Scientist: The target is a YlxR domain-containing protein from Bacillota: MKVKKIPQRSCIGCGTKKDKKDLIRIVRTPDGDIVLDRTGKKAGRGAYVCDDPSCIQKAFASKSLERAFDIPVSKECKDALLEELKKS

The starting nanobody, numbered sequentially along its chain, is: ELQLVESGGGLVQAGGSLTVSCAASGFTLRRYFMGWSRQAPGKERELVAYITTVGSTKYEDTVKGRFTISRDNAKNTLYLQMNSLKPEDTAMYYCARVGSATLRPAYWGQGTQVTVSG

Modelled complex:
Amino acid sequence: MKVKKIPQRSCIGCGTKKDKKDLIRIVRTPDGDIVLDRTGKKAGRGAYVCDDPSCIQKAFASKSLERAFDIPVSKECKDALLEELKKS
Amino acid sequence: ELQLVESGGGLVQAGGSLTVSCAASGFTLRRYFMGWSRQAPGKERELVAYITTVGSTKYEDTVKGRFTISRDNAKNTLYLQMNSLKPEDTAMYYCARVGSATLRPAYWGQGTQVTVSG
């Protein structure tokens, strides 16, 4: 049986474990911004979510972003992330 | 190398209008939450307007309906159009990058003075 070498992460919204390439990365930049990183190339601490607006909304409701990044996260930041996700 | 340079301040009569501008260099301003803060004599600096990366705008209640924040991404410039100016709008106006997570200003320009007489 061939062992999968691709790193896996859990969605911070629904908890489902997937290959990292099948998730959308959310990054806390050093400047205090929280943004989507669709390429995986942005520097900073990452958290991962399904490419599904319902999952990011679950993450908002459960405070998963605040825990993952250890900072308060504004409603405006969450709204901007949701809108950016929907545009894909 | 990050710079925010405010301009367009001046003396204006109560009820008048003025637009202040902020030229950004060293970064692309549309990629950040951007805002205007003001500091009146003897008062703390307060964030009066900001615009998000998706174009949503927010205003403090004291300026809502009178002030309009906007940006020109091609010129990398932020604007604040101020209408129906009152003497209490007299302040130094600062352009700022605003941290999206906390909605707190993270970097400031030098400011431009707006004085409203009458």

Colleague: Every structure and binding outcome here is computed rather than measured.

Scientist: How would you describe the impact of V54N with A106K on binding?

Colleague: Strongly negative, the predictions say. In CDR2, binder V54 rests against target helix residue E83, while A106 in CDR3 has no lasting contact. The variant has no reliable pose. Making position 54 polar may spoil its packing, but either edit could be responsible.

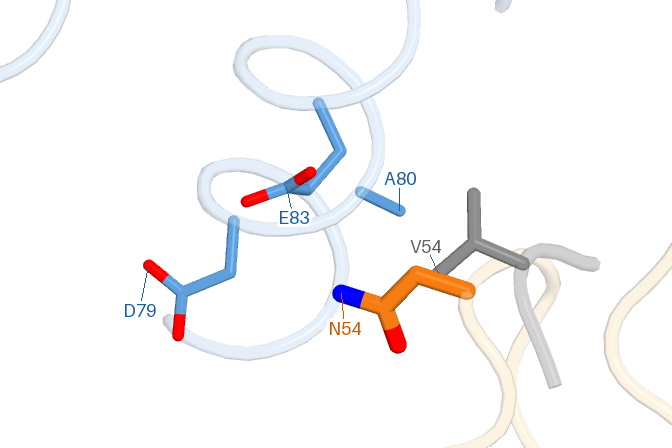
V54N beside target D79, A80 and E83, with the old side chain gray, the new one orange and target residues blue. Dashes in these pictures mark polar contacts in a single prediction; the description keeps to bonds found in a majority of the models.

Scientist: What is the binding consequence of F33Y?

Colleague: A steep predicted decline. Binder F33, in CDR1, lies against target helix residues E76, C77 and A80. With tyrosine, no convincing pose emerges, suggesting that this patch cannot accommodate the added hydroxyl.

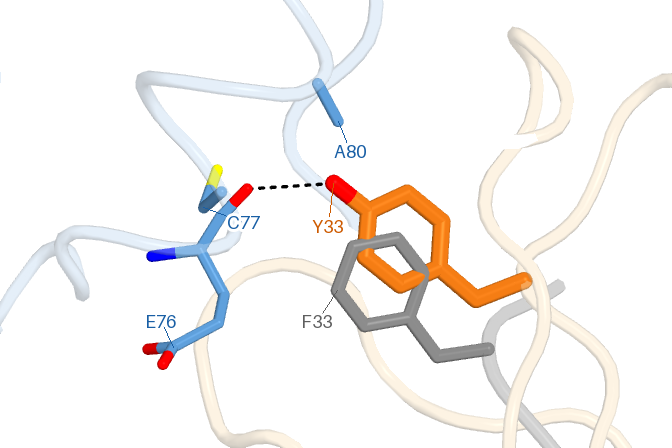
F33Y beside target E76, C77 and A80.

Scientist: Is the Y50F, R104K variant worse at binding than the running best?

Colleague: No, it's predicted to be far better, and becomes the running best. In CDR2, F50 keeps tyrosine's packing against target E76 but gives up the hydrogen bond. CDR3 position 104 has no stable contact either way. Perhaps that bond doesn't repay the cost of shedding water, though neither edit is tested alone.

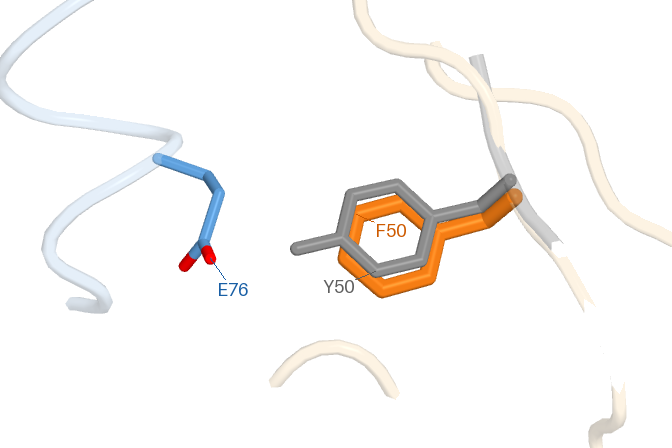
Y50F beside target E76.

Scientist: Is binding preserved, improved or reduced following R30E?

Colleague: Preserved, in the prediction, and the edit isn't kept. Neither side chain at this CDR1 position engages the target steadily, which may be why reversing the charge matters little.

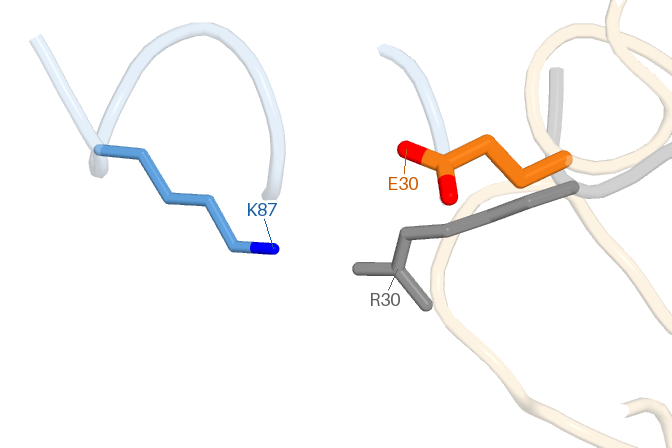
R30E with target K87.

Scientist: What impact do F50V and R97S have?

Colleague: A very negative one is predicted. The smaller V50 loses the packing against target E76. In CDR3, serine cannot replace R97's salt bridge to target D31, and binder Y107 loses its hydrogen bond to D31 too. Losses at either site could explain the result.

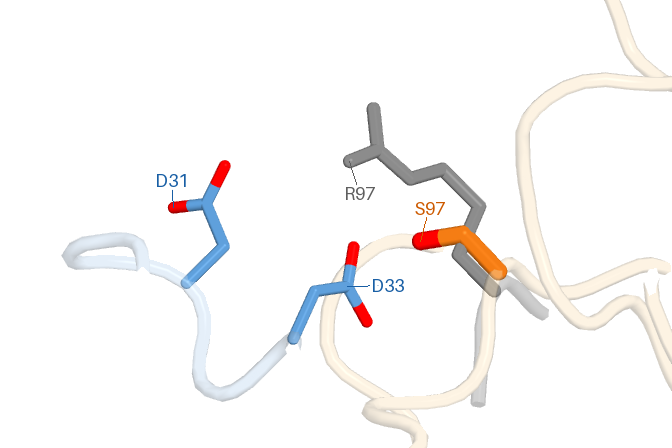
R97S beside target D31 and D33.

Scientist: Briefly, what is the consequence of T52K with T53M?

Colleague: A large decline in predicted binding. In CDR2, T52 sits against target E76 and T53 grazes target A80. The variant can't be placed with confidence. Longer side chains may crowd the helix, even though lysine's charge complements E76.

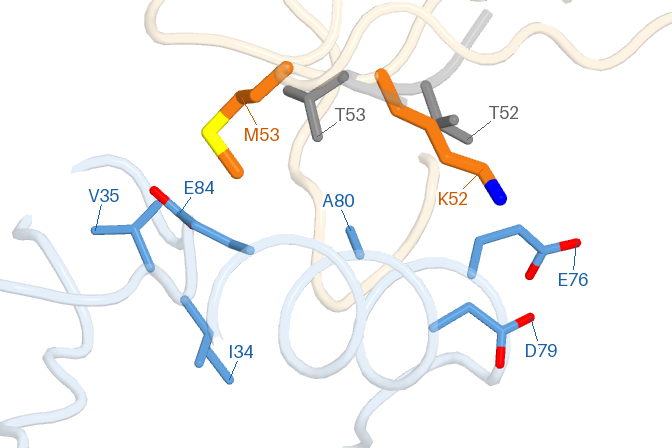
T52K and T53M with target residues including E76, D79 and A80.

Scientist: Is the L103R, Y107K variant worse than the running best?

Colleague: Yes, far worse, as modelled. In CDR3, R103 still contacts target S74 and trades packing against E76 for a salt bridge. K107 only brushes target D31, where tyrosine made a hydrogen bond. Binder S100 and T102 gain backbone bonds to target G32, but S100 loses its bond to target S74, and binder F33 and V54 lose target C77 and A80, respectively. The new polar contacts may come at the expense of the fit along the helix.

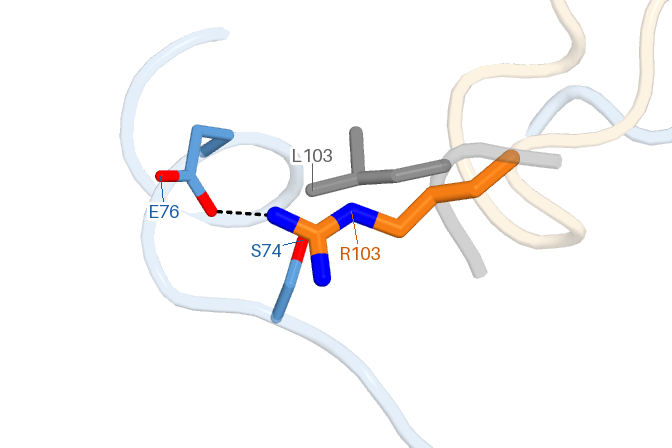
L103R beside target S74 and E76.

Scientist: Is binding preserved, improved or reduced after F33V and S100H?

Colleague: Greatly reduced, by prediction. Binder S100, in CDR3, hydrogen-bonds through its backbone to target D33 and S74, bonds to I34's backbone and lies against C77. The variant has no dependable pose. Histidine may be too bulky there, or valine too small to replace binder F33's ring.

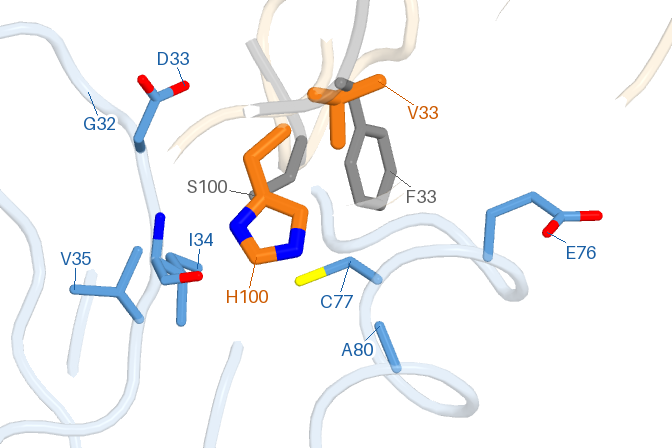
S100H and F33V with target residues including D33, I34, E76 and C77.

Scientist: How would you describe the impact of Y32E with S100I?

Colleague: Sharply negative, in the model. Binder Y32, in CDR1, only skims target D33, and the variant's placement is uncertain. Glutamate could repel D33, while isoleucine lacks a polar group to bond with target I34's backbone. Their effects can't be separated.

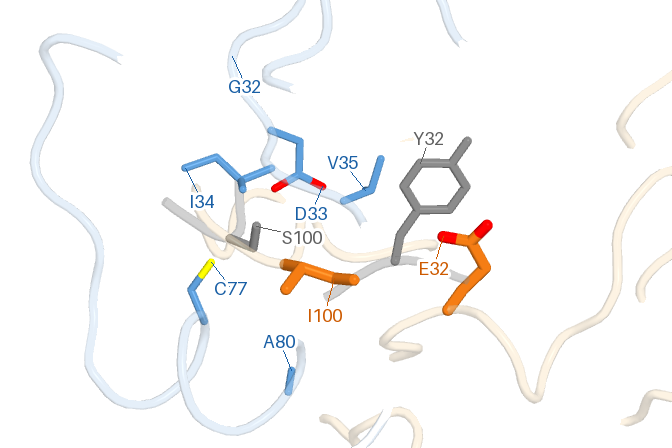
S100I and Y32E with target residues including D33, I34 and C77.

Scientist: Sum up the binding consequence of R31D.

Colleague: Essentially none is predicted, so the running best stands. R31, in CDR1, sits near the similarly positive target K42, whereas aspartate makes no persistent contact. Removing that repulsion brings no evident gain, perhaps because water already screens it.

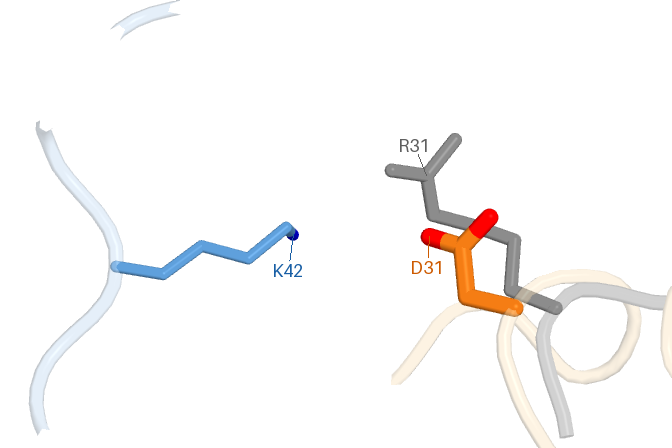
R31D with target K42.

Scientist: Is the T28P, F50Y variant worse at binding?

Colleague: Yes, it's expected to be much worse. CDR1 position 28 has no steady contact before or after. Y50 keeps the packing against target E76 and restores the hydrogen bond. This fits a preference for phenylalanine, although proline could also disturb CDR1.

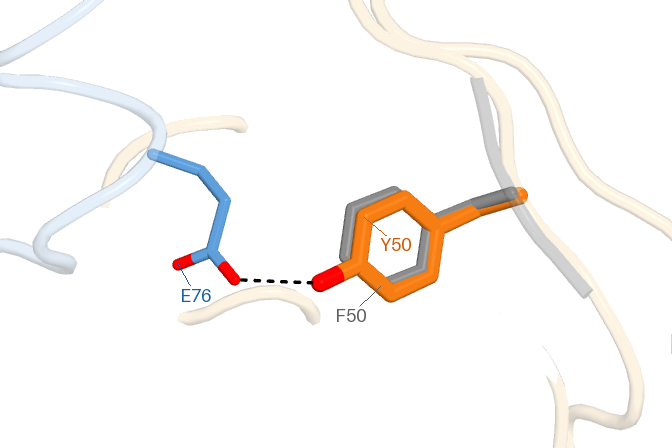
F50Y beside target E76.

Scientist: Do V54I and Y107N preserve, improve or reduce binding?

Colleague: They improve predicted binding, and both join the running best. Binder V54 touches target A80 and E83, and the larger isoleucine also reaches D79. N107 gives up tyrosine's hydrogen bond to target D31, while binder R97 gains packing against D31 and a salt bridge to target D33. Fuller helix coverage, R97's new contacts or both may help.

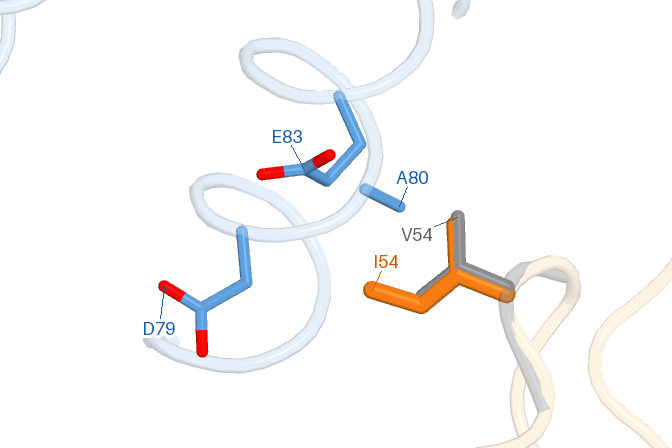
V54I beside target D79, A80 and E83.

Scientist: What is the impact of T53L with S100V?

Colleague: Heavily negative, as computed. No trustworthy pose remains. Binder T53 only lightly touches target A80, and leucine might crowd it. Valine at 100, like isoleucine, is branched and nonpolar, probably a poor match for target I34's backbone.

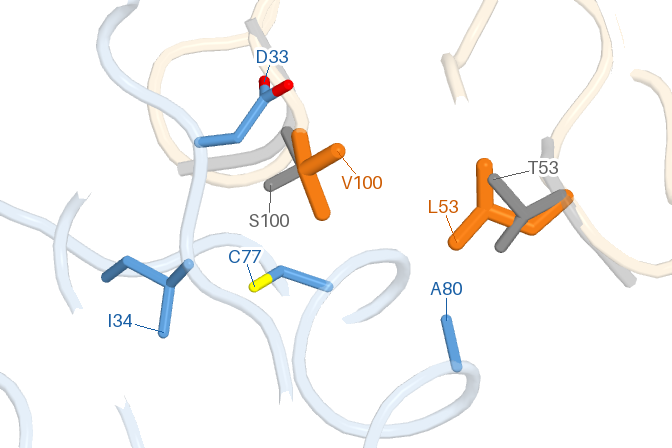
S100V and T53L laid onto the earlier design's pose, with target D33, I34, C77 and A80.

Scientist: In short, what follows from F50Y with I54N?

Colleague: A large predicted decline. Y50 again hydrogen-bonds to target E76. N54 touches and hydrogen-bonds to target E83, but loses isoleucine's contacts with D79 and A80. This helix face seems to prefer nonpolar packing to added hydrogen bonds, though each edit's share is unknown.

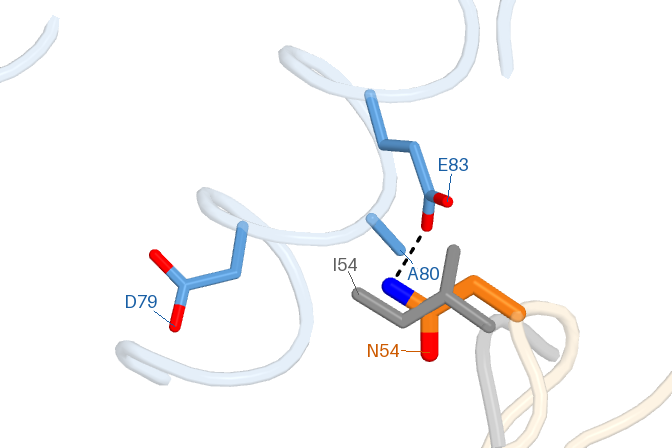
I54N beside target D79, A80 and E83.

Scientist: Is the A101K, T102L variant worse than the running best?

Colleague: Yes, far worse in the prediction. In CDR3, A101 nestles against target I34 and shares a backbone hydrogen bond with S74, while T102 just reaches target P72. The variant finds no clear pose, possibly because larger side chains keep the loop from approaching closely.

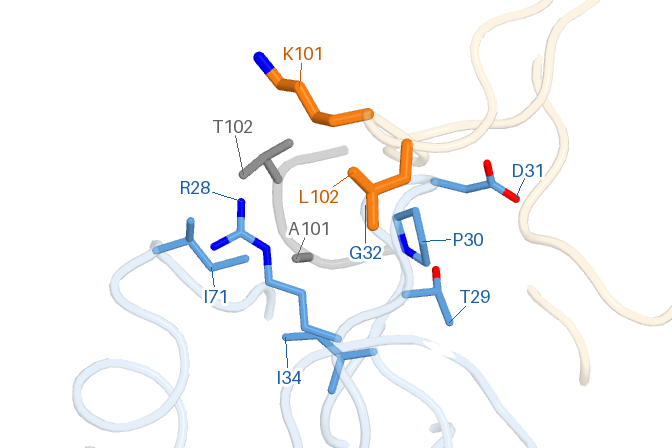
A101K and T102L laid onto the earlier design's pose, with target residues including G32, I34 and I71.

Scientist: Is binding preserved, improved or reduced following G99N and A106K?

Colleague: Reduced, the model suggests. In CDR3, G99 grazes target G32 and D33. N99 bonds to G32's backbone, and K106 gains a bond to target D31's backbone. However, binder R97 loses its packing against D31, and S100 its bond to target I34. The new bonds may pull the loop away from more useful ones.

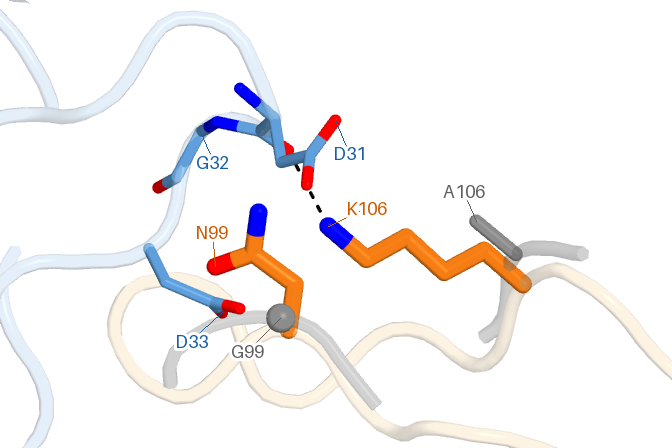
G99N and A106K beside target D31, G32 and D33.

Scientist: How would you describe the impact of S100N?

Colleague: Positive, by prediction, and it becomes the running best. N100 keeps serine's hydrogen bonds to target D33, S74 and I34 and its contact with C77, and adds packing against D33. Asparagine seems to fill more space while still satisfying the target's backbone.

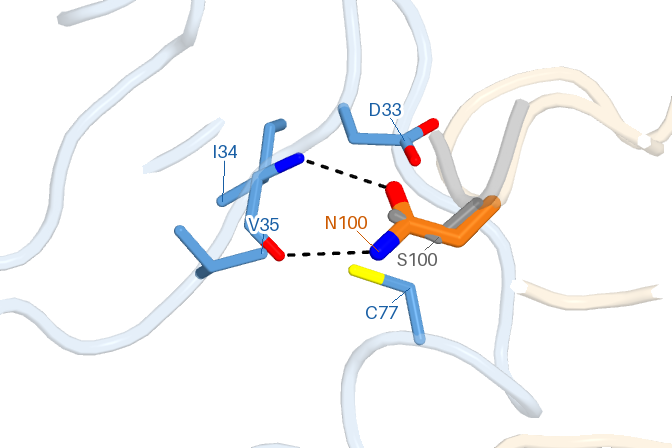
S100N beside target D33, I34, V35 and C77.

Scientist: Which design is best overall?

Colleague: The one carrying Y50F, V54I, S100N, R104K and Y107N. It has a confidently modelled interface and is predicted to bind far better than the start: ELQLVESGGGLVQAGGSLTVSCAASGFTLRRYFMGWSRQAPGKERELVAFITTIGSTKYEDTVKGRFTISRDNAKNTLYLQMNSLKPEDTAMYYCARVGNATLKPANWGQGTQVTVSG

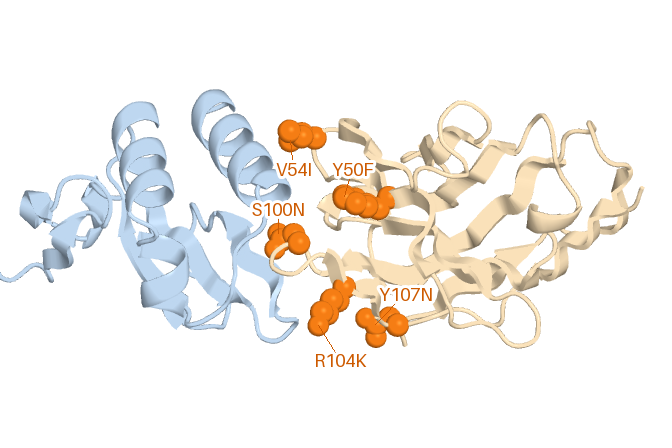
The final complex, with the target pale blue, the binder pale orange and side chains that differ from the start as orange spheres.

Scientist: What does this target want from a binder?

Colleague: Along the target helix from E76 to E83, the predictions favor nonpolar packing: phenylalanine at binder positions 33 and 50, and isoleucine at 54. Binder T52 also rests against target E76, and binder K58 forms a salt bridge with it.

In CDR3, they favor a compact polar residue at 100, with asparagine the best tried, bonding to target D33, I34 and S74. Beside it, the small binder A101 fits against target I34, while T102 and L103 meet target I71 and S74, respectively. Binder R97 may be worth keeping, though its earlier salt bridges aren't among the final design's modelled contacts.

They disfavor tyrosine at binder position 33, and charge reversals at 30 and 31 offer little. Less certainly, because the edits come in pairs, they disfavor valine at 33, tyrosine or valine at 50, asparagine at 54, histidine or branched nonpolar residues at 100, and added bulk at 52, 53, 101 and 102. An extra hydrogen bond or salt bridge seems a poor trade when it disrupts the existing fit.